Q: The target is the peptidyl-prolyl cis-trans isomerase from a Betaproteobacteria bacterium. Its sequence is: MLIELNPTAAPITVRNFLGYVNDQFYNNTQFHRIEKGFVAQGGWVDLTPAIKNPTRPAITLESTNGLSNLKGTIAMARTDDPNSATSQFYFNLADNLGLDYAQGVRDGYAVFGKIMQGMPVLDAIGQVPIANRYGLATFPATDLIITQVSQTQ
The starting minibinder is: DAADAAFDADLDRFFDRYLPGLSAEQREAAKREARELRRRMRRNPYILILPFRSGDGSFLDQVRRAGGVEPVFDLSDPEGREMYREFREIMRRD

Predicted starting complex, target first:
Amino acid sequence: MLIELNPTAAPITVRNFLGYVNDQFYNNTQFHRIEKGFVAQGGWVDLTPAIKNPTRPAITLESTNGLSNLKGTIAMARTDDPNSATSQFYFNLADNLGLDYAQGVRDGYAVFGKIMQGMPVLDAIGQVPIANRYGLATFPATDLIITQVSQTQ
Amino acid sequence: DAADAAFDADLDRFFDRYLPGLSAEQREAAKREARELRRRMRRNPYILILPFRSGDGSFLDQVRRAGGVEPVFDLSDPEGREMYREFREIMRRD
């Protein structure tokens, strides 16, 4: 699967994400949450699955950048604190406009890239069987492992 | 041009070796996608590749049913690691 990052729209988020990529942080991590018709989330647990603690500080939310949580986009996961994103990310499996910034309504989630190639791969990720595993209700029933993330340049 | 002909020749060897089961129509679609992708990737450091692995053999079949013709890399397997390395070399070559 190939992803194009948008450093113009999300310079802080892209810099942070590439920091984790270049540290090999995402290598041999798993998708730990797949909600059909919503999101596929990763960047939290290794193969055992032990939690991988963030190695970089939380970043400022860039959700007002004009990018929408459309199907095939990548965005940062976070807590209820809008400035809490670190290493966790998700792919949008559908057009999730309710995750977008809305002035006076919600802070939203920062989209920072999109799939260039592999929409059928994303569709397949969204259809994997899930089970309650490790206390997580929507964990993939068979491990779905991000083996490496690297720049193609 | 000559660079495009070399790229097409590299892709044909890659598909012959790793994806021989593609129909002629599927191979041409995969080659068109790869050419467009290489054009967009040239001198762009903000493009990332994410190989991933599943223990479920049906995952590749699901990708094909969704119309996907792209390679799926299994990096737990020596052939999958070689396939991935070769693909990256082809896509990166000037």
Every structure and every binding outcome discussed here is computed by a model, not measured. Step 1 is R53F, on the binder's strand. What does R53 do, and how does the change fare?

A: R53 pairs through its backbone with the target's I145, and its side chain packs on I145 and T147. R53F is predicted to be deleterious, so the starting design stays the parent. The model finds no settled placement for F53. Perhaps a bulky, uncharged ring cannot replace the long, charged arginine here.

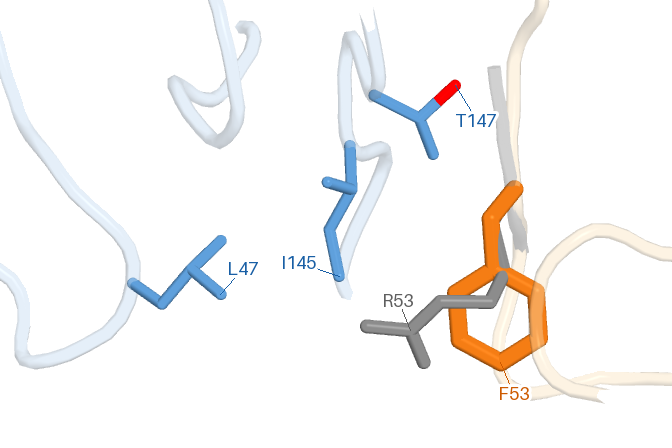
Close-up of R53F, with the old side chain in gray, the new one in orange and the target's L47, I145 and T147 in blue. These views use one predicted model apiece and draw its polar contacts as dashes; only those that persist from model to model count as bonds in the text.

Q: Step 2 is P45A, in the loop just before that strand. What does the proline touch?

A: P45 makes a backbone hydrogen bond to the target's Q151 and packs on Q153. P45A is a much poorer predicted binder, and the parent is kept. A45 has no reliable modelled position. Alanine lacks proline's rigid ring, which may help hold this loop in shape.

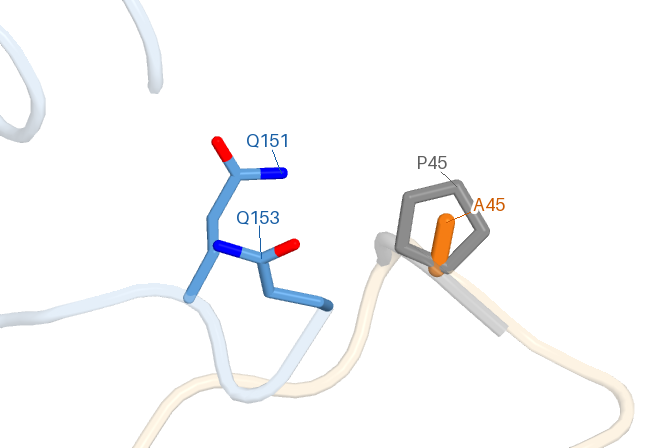
Close-up of P45A beside the target's Q151 and Q153.

Q: Step 3 pairs M41L, on helix 2, with G55N, in the loop after the strand. What are the old contacts?

A: M41 packs on the target's T152, while G55 only comes near T142 and D143. The pair is predicted to be neutral, and the parent is not replaced. L41 still packs on T152 and adds a backbone hydrogen bond to Q153; N55 hydrogen-bonds to D143. Elsewhere, the binder's R40 loses its salt bridge with the target's E4, so gains and losses may roughly cancel.

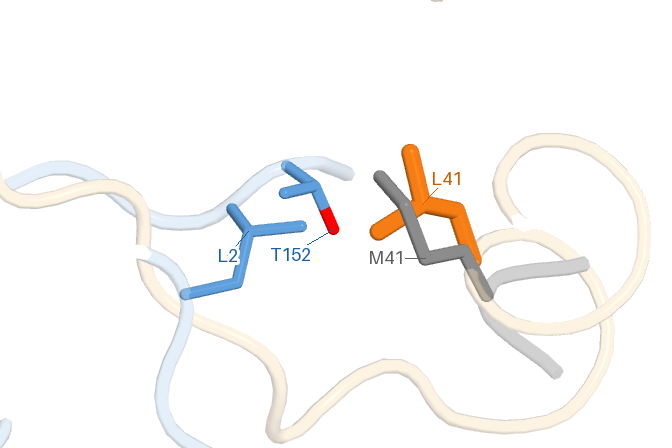
Close-up of M41L with the target's L2 and T152.

Q: Step 4 is L37V, also on helix 2. What does L37 cover?

A: It packs on the target's L2, M116 and Q117. L37V is expected to be a stronger binder and becomes the new parent. V37 touches the same three residues, while the binder's E33 now packs on Q117 and its I49 on S150. The smaller side chain may let its neighbors settle closer, though the contacts give no firm explanation.

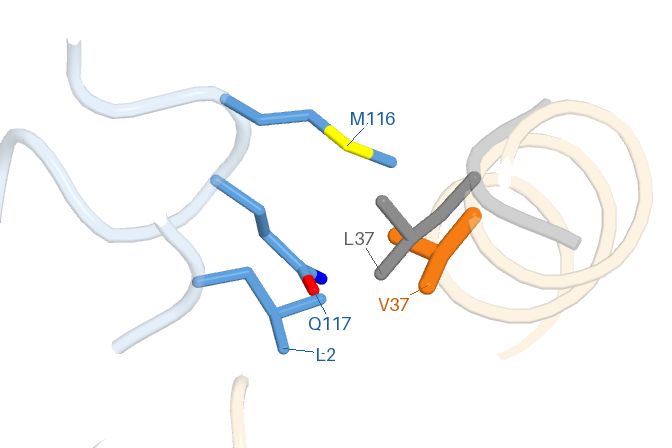
Close-up of L37V with the target's L2, M116 and Q117.

Q: Step 5 puts a charge on the strand: F52R. Where does F52 sit?

A: Its ring packs among the target's V121, I125 and I146. The change is computed to be unfavorable, leaving the L37V design as parent. R52 keeps only a backbone pairing with I145, and the whole binder shifts in the model. A charged side chain is probably a poor match for this greasy patch.

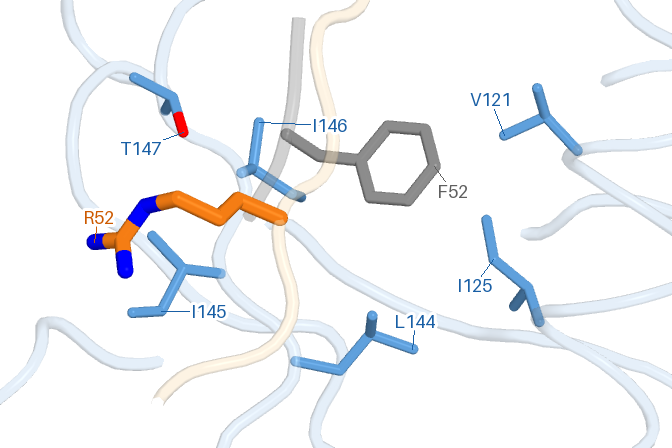
Close-up of F52R with the target's V121, I125, L144, I145, I146 and T147.

Q: Step 6 is P71L, in the loop before the last helix. Does P71 reach the target?

A: No, it has no lasting contact there. Even so, P71L is a poorer predicted binder, and the parent stands. L71 doesn't reach the target either. Other binder contacts move: A66 no longer packs on P120, and Y84 loses its hydrogen bond to Q148. Those shifts don't show why; an effect on the binder's own loop is possible.

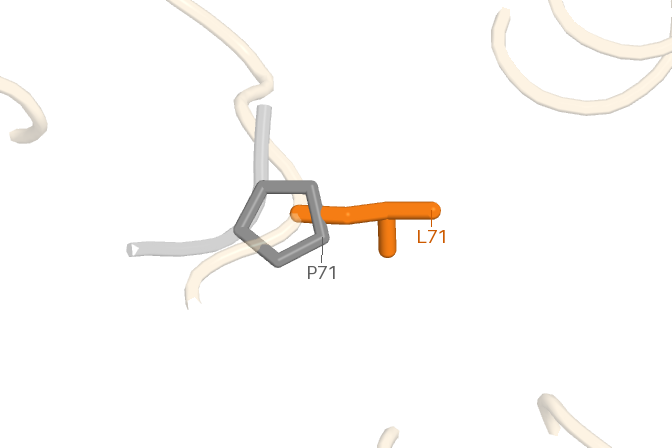
Close-up of P71L, where no target residue is close enough to be drawn.

Q: Step 7 combines V63F, on helix 3, with E70R, in the loop after it. What do they touch?

A: Both V63 and E70 pack on the target's V121. Together the changes are predicted to be strongly deleterious, and the parent remains. Neither new side chain gets a dependable placement. A larger ring and a reversed charge arrive at once, so the harm can't be assigned to either.

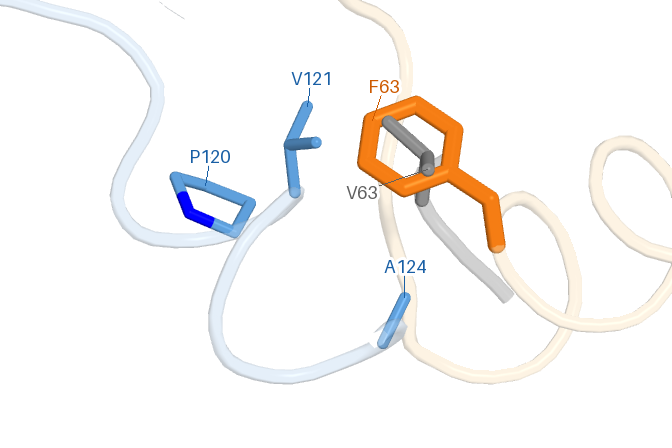
Close-up of V63F with the target's P120, V121 and A124.

Q: Step 8 is Y46F, at the start of the strand. It removes just one hydroxyl. What is Y46 doing?

A: Y46 pairs through its backbone with the target's L5 and packs on L5, P7, V14 and L18. Y46F is expected to be a weaker binder, so the parent keeps its tyrosine. F46 retains the backbone pairing and the packing on P7, V14 and L18, but not the side-chain packing on L5. In this pose, the missing polar group may matter.

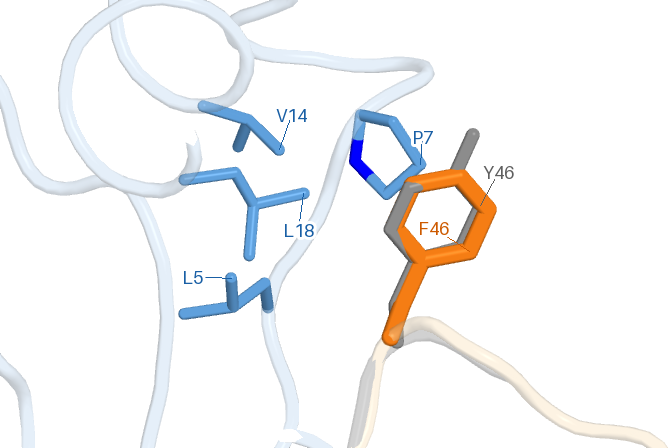
Close-up of Y46F with the target's L5, P7, V14 and L18.

Q: Step 9 joins two helix 3 changes, F59N and G67L. What is there beforehand?

A: F59 packs on the target's A124, I125 and V128; G67 lies loosely near P120. The pair is computed to be highly unfavorable, and the parent is unchanged. The model places neither N59 nor L67 with confidence. Swapping an aromatic ring for a small polar group on a hydrophobic surface is a plausible cause, but G67L isn't separated from it.

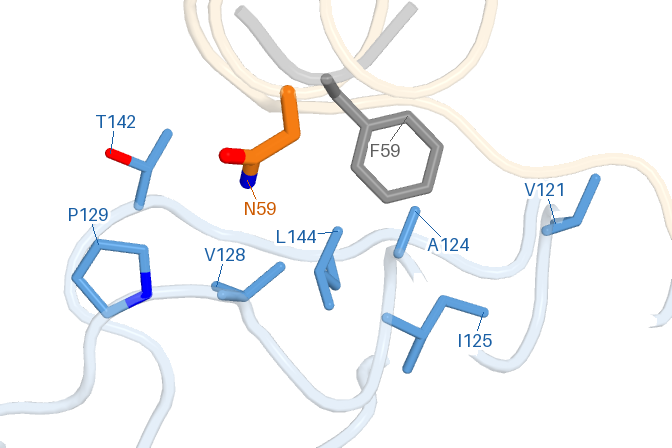
Close-up of F59N with the target's V121, A124, I125, V128, P129, T142 and L144.

Q: Step 10 returns to the loop with P45Q. What does P45 touch in the current parent?

A: It sits only loosely by the target's Q151 and Q153. P45Q is a poorer predicted binder, and P45 stays. Q45 does form a backbone hydrogen bond to Q151, yet that doesn't rescue the prediction. As with P45A, losing proline's rigidity is a reasonable suspect.

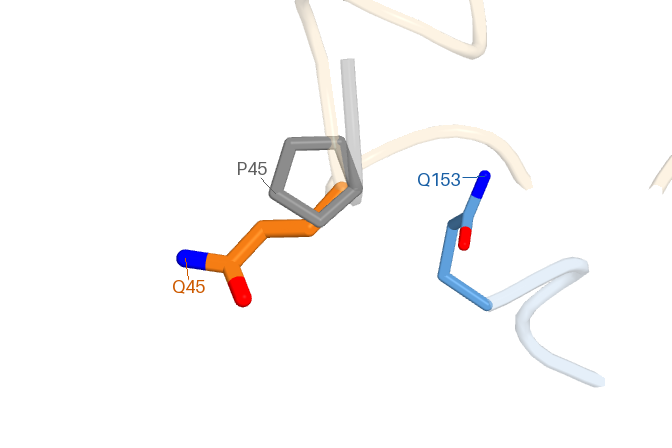
Close-up of P45Q with the target's Q153.

Q: Step 11 is L48I, mid-strand, with E70L. What are the starting contacts?

A: L48 pairs through its backbone with the target's I3 and packs on L5, F17, L18, V149, S150 and Q151; E70 packs on V121. The combination is predicted to be far weaker, so the parent holds. I48 keeps the pairing but no longer packs on F17 or V149, and L70 moves to Q117. The reshaped side chain at 48 may fill the surface less well, though E70L could share the blame.

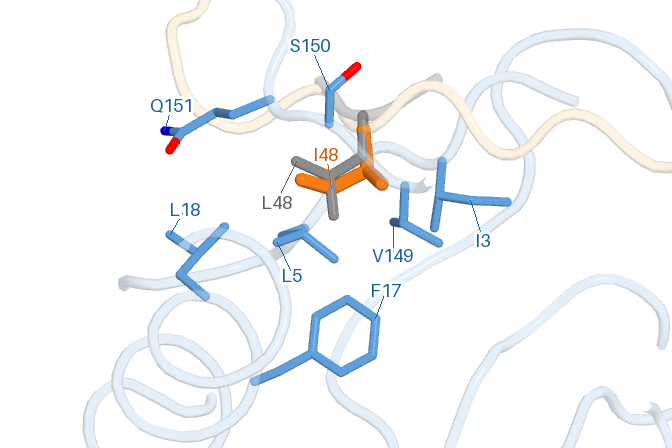
Close-up of L48I with the target's I3, L5, F17, L18, V149, S150 and Q151.

Q: Step 12 is E33Y, on helix 2, with Q62N, on helix 3. What do the old residues contribute?

A: E33 hydrogen-bonds to the target's Q117 and packs on it, while Q62 is only near A124 and Q127. The pair is predicted to be deleterious, and the parent is retained. Y33 packs on M116 and Q117 and hydrogen-bonds to their backbone; N62 packs on A124. These local gains don't explain the result. Elsewhere, the binder's V37 loses L2 and its G55 loses a backbone pairing with D143.

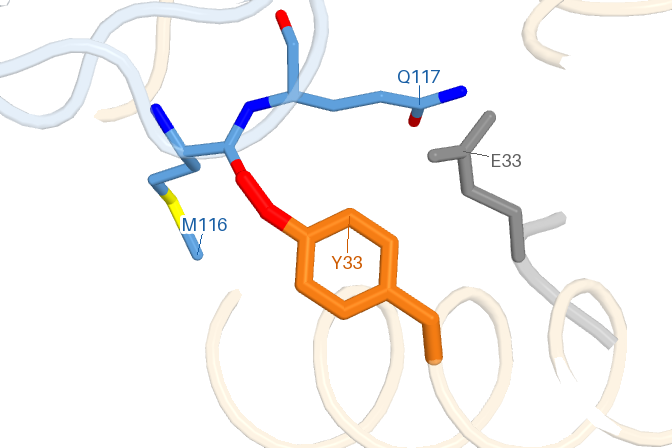
Close-up of E33Y with the target's M116 and Q117.

Q: Step 13 tries Y46F again, now together with L50N further along the strand. What does the parent have at these positions?

A: Y46 has the contacts described before, with L5, P7, V14 and L18. L50 pairs through its backbone with the target's M1 and packs on V149. This pair is a better predicted binder, and both changes carry forward. The binder shifts: F46 now packs on L2, I3, E4 and M116 and pairs with T152, while N50 pairs with T147 and Q148, its side chain also hydrogen-bonding to T147. Y46F alone did poorly in the earlier pose, so phenylalanine's value probably depends on this new setting. L50N alone is untested.

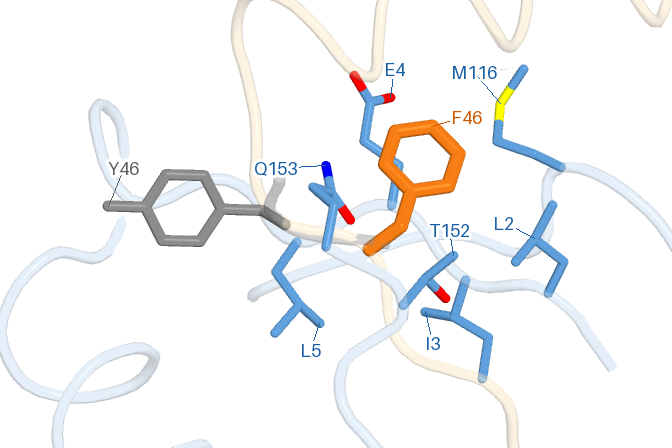
Close-up of Y46F in the step with L50N, with the target's L2, I3, E4, L5, M116, T152 and Q153.

Q: Step 14 is F73K, in the loop before the last helix. Is F73 at the interface?

A: Only at its edge, near the target's Q117. F73K is predicted to be much weaker, and the parent is kept. K73 has no lasting target contact, and the binder's L48 and F87 lose their packing on M1 and L2. The contacts don't settle the cause; replacing a greasy ring with a charge may disturb the binder itself.

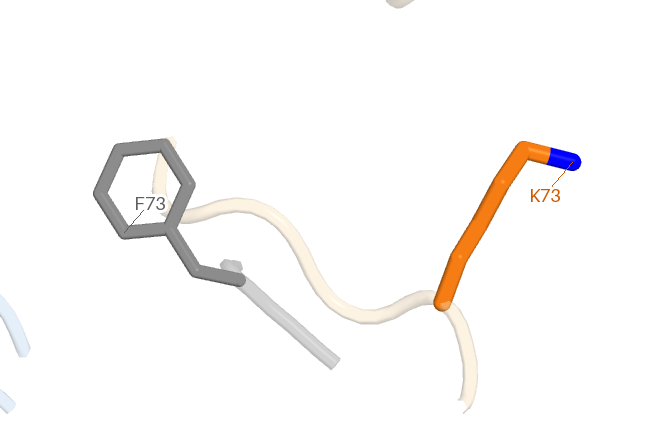
Close-up of F73K, with the old binder laid onto the new pose and no target residue close enough to be drawn.

Q: Step 15 changes two charged residues, R40E on helix 2 and E70Q in the loop. What are they holding?

A: R40 forms a salt bridge with the target's E4 and packs on E4 and M116, although it also lies near the like-charged K114. E70 packs on Q117 and hydrogen-bonds to the backbone of G118 and M119. The pair is computed to be very unfavorable, so the parent survives. Neither new residue has a trustworthy pose. E40 would put a negative charge near E4, a likely source of repulsion, but the two effects aren't separated.

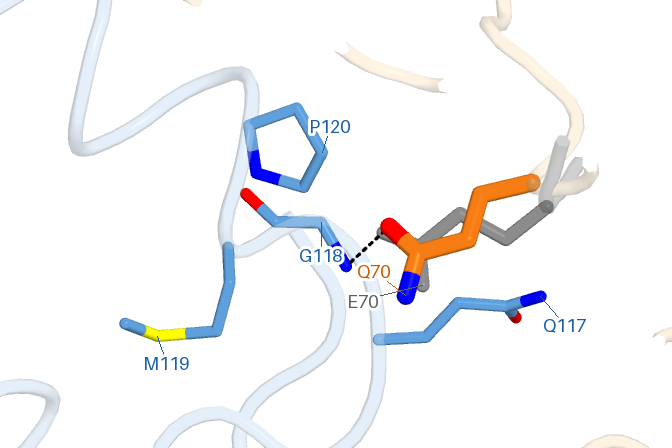
Close-up of E70Q with the target's Q117, G118, M119 and P120.

Q: Step 16 is L48F, on the strand, with S54A, just after it. What do L48 and S54 touch in the shifted pose?

A: L48 packs on the target's M1 and pairs through its backbone with S150; S54 is loosely near T142 and D143. The pair is predicted to be beneficial and becomes the parent. F48 keeps that pairing and packs on both M1 and L2. A54 gains a backbone pairing with D143 and packs on it. The larger ring may cover more hydrophobic surface, though credit can't be divided between the two changes.

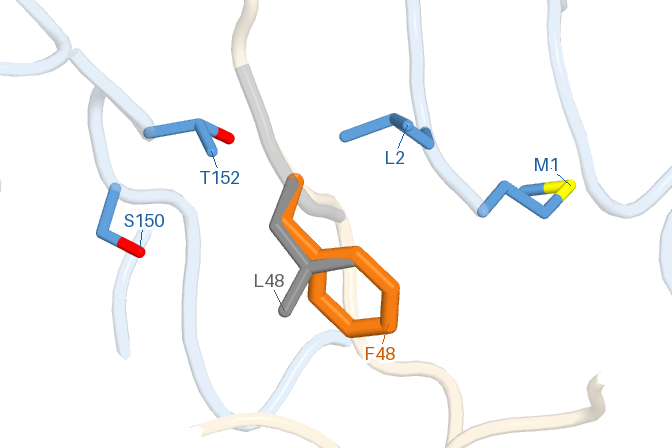
Close-up of L48F with the target's M1, L2, S150 and T152.

Q: Step 17 joins R53I with G67N. What do those positions do now?

A: R53 lies loosely by the target's P129, T142, D143 and L144, and G67 has no firm contact. The two changes make a poorer predicted binder, and neither is adopted. I53 packs on T142 and N67 on P120, but the binder's A54 no longer packs on D143. Losing a positive charge near acidic D143 may contribute.

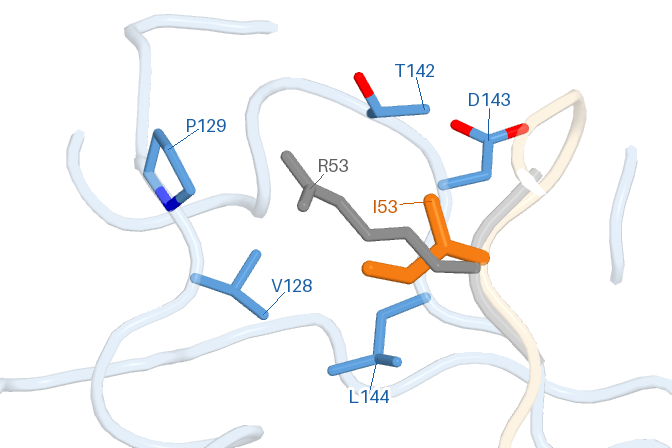
Close-up of R53I with the target's V128, P129, T142, D143 and L144.

Q: Step 18 is R53S with F87L, on the last helix. What does F87 add to the picture?

A: F87 packs on the target's L2 and Q117, while R53 is placed as in the previous step. The combination is expected to be a far weaker binder, leaving the parent intact. S53 hydrogen-bonds to the backbone of D143, but L87 has no lasting target contact. Lost aromatic packing and lost charge are both candidates, and this pair can't tell them apart.

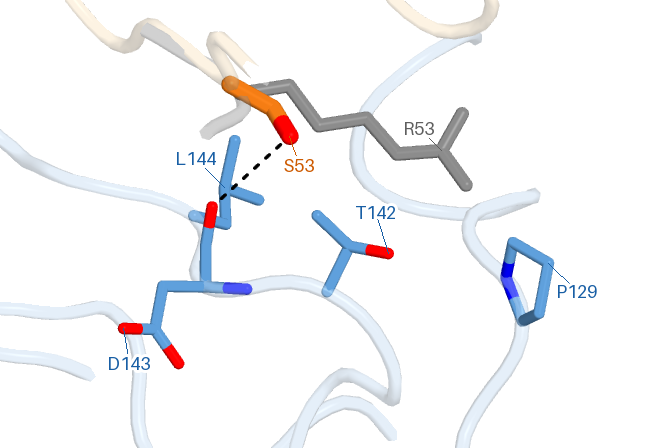
Close-up of R53S with the target's P129, T142, D143 and L144.

Q: Which design finishes as the best?

A: The step 16 design, carrying L37V, Y46F, L48F, L50N and S54A. It is predicted to be a far stronger binder than the starting design. Its sequence is: DAADAAFDADLDRFFDRYLPGLSAEQREAAKREAREVRRRMRRNPFIFINPFRAGDGSFLDQVRRAGGVEPVFDLSDPEGREMYREFREIMRRD

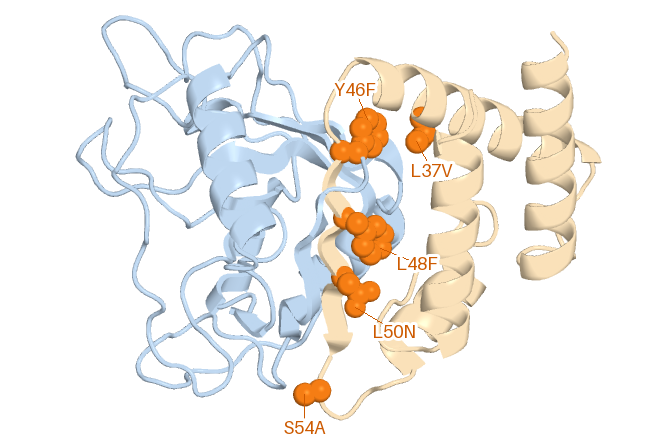
The whole final complex, with the target in pale blue, the binder in pale orange and the side chains that differ from the start as orange spheres.

Q: So what does this target want from a binder?

A: The predictions favor a strand, roughly binder positions 46 to 54, that pairs with the target's backbone and carries hydrophobic side chains. In the final pose, F46 and F48 cover L2, with F46 also reaching M116 and F48 reaching M1. N50 suits the T147 and Q148 stretch, but its support comes only alongside Y46F. Keep F52 aromatic, since arginine there is predicted to be harmful.

On helix 2, valine is favored over leucine at 37, and R40 suits the target's E4; avoid a negative charge there. On helix 3, V63 and F59 meet the greasy patch around V121, A124 and I125. Large or polar replacements look risky, though those tests included second changes.

Keep P45, as both replacements do worse. Keep R53 too: phenylalanine alone is unfavorable, and isoleucine and serine fare no better in pairs. E70 and F87 also merit caution, although their changes were never tested alone. Finally, leave P71 and F73 in place: they touch the target little or not at all, yet changing either is predicted to weaken binding.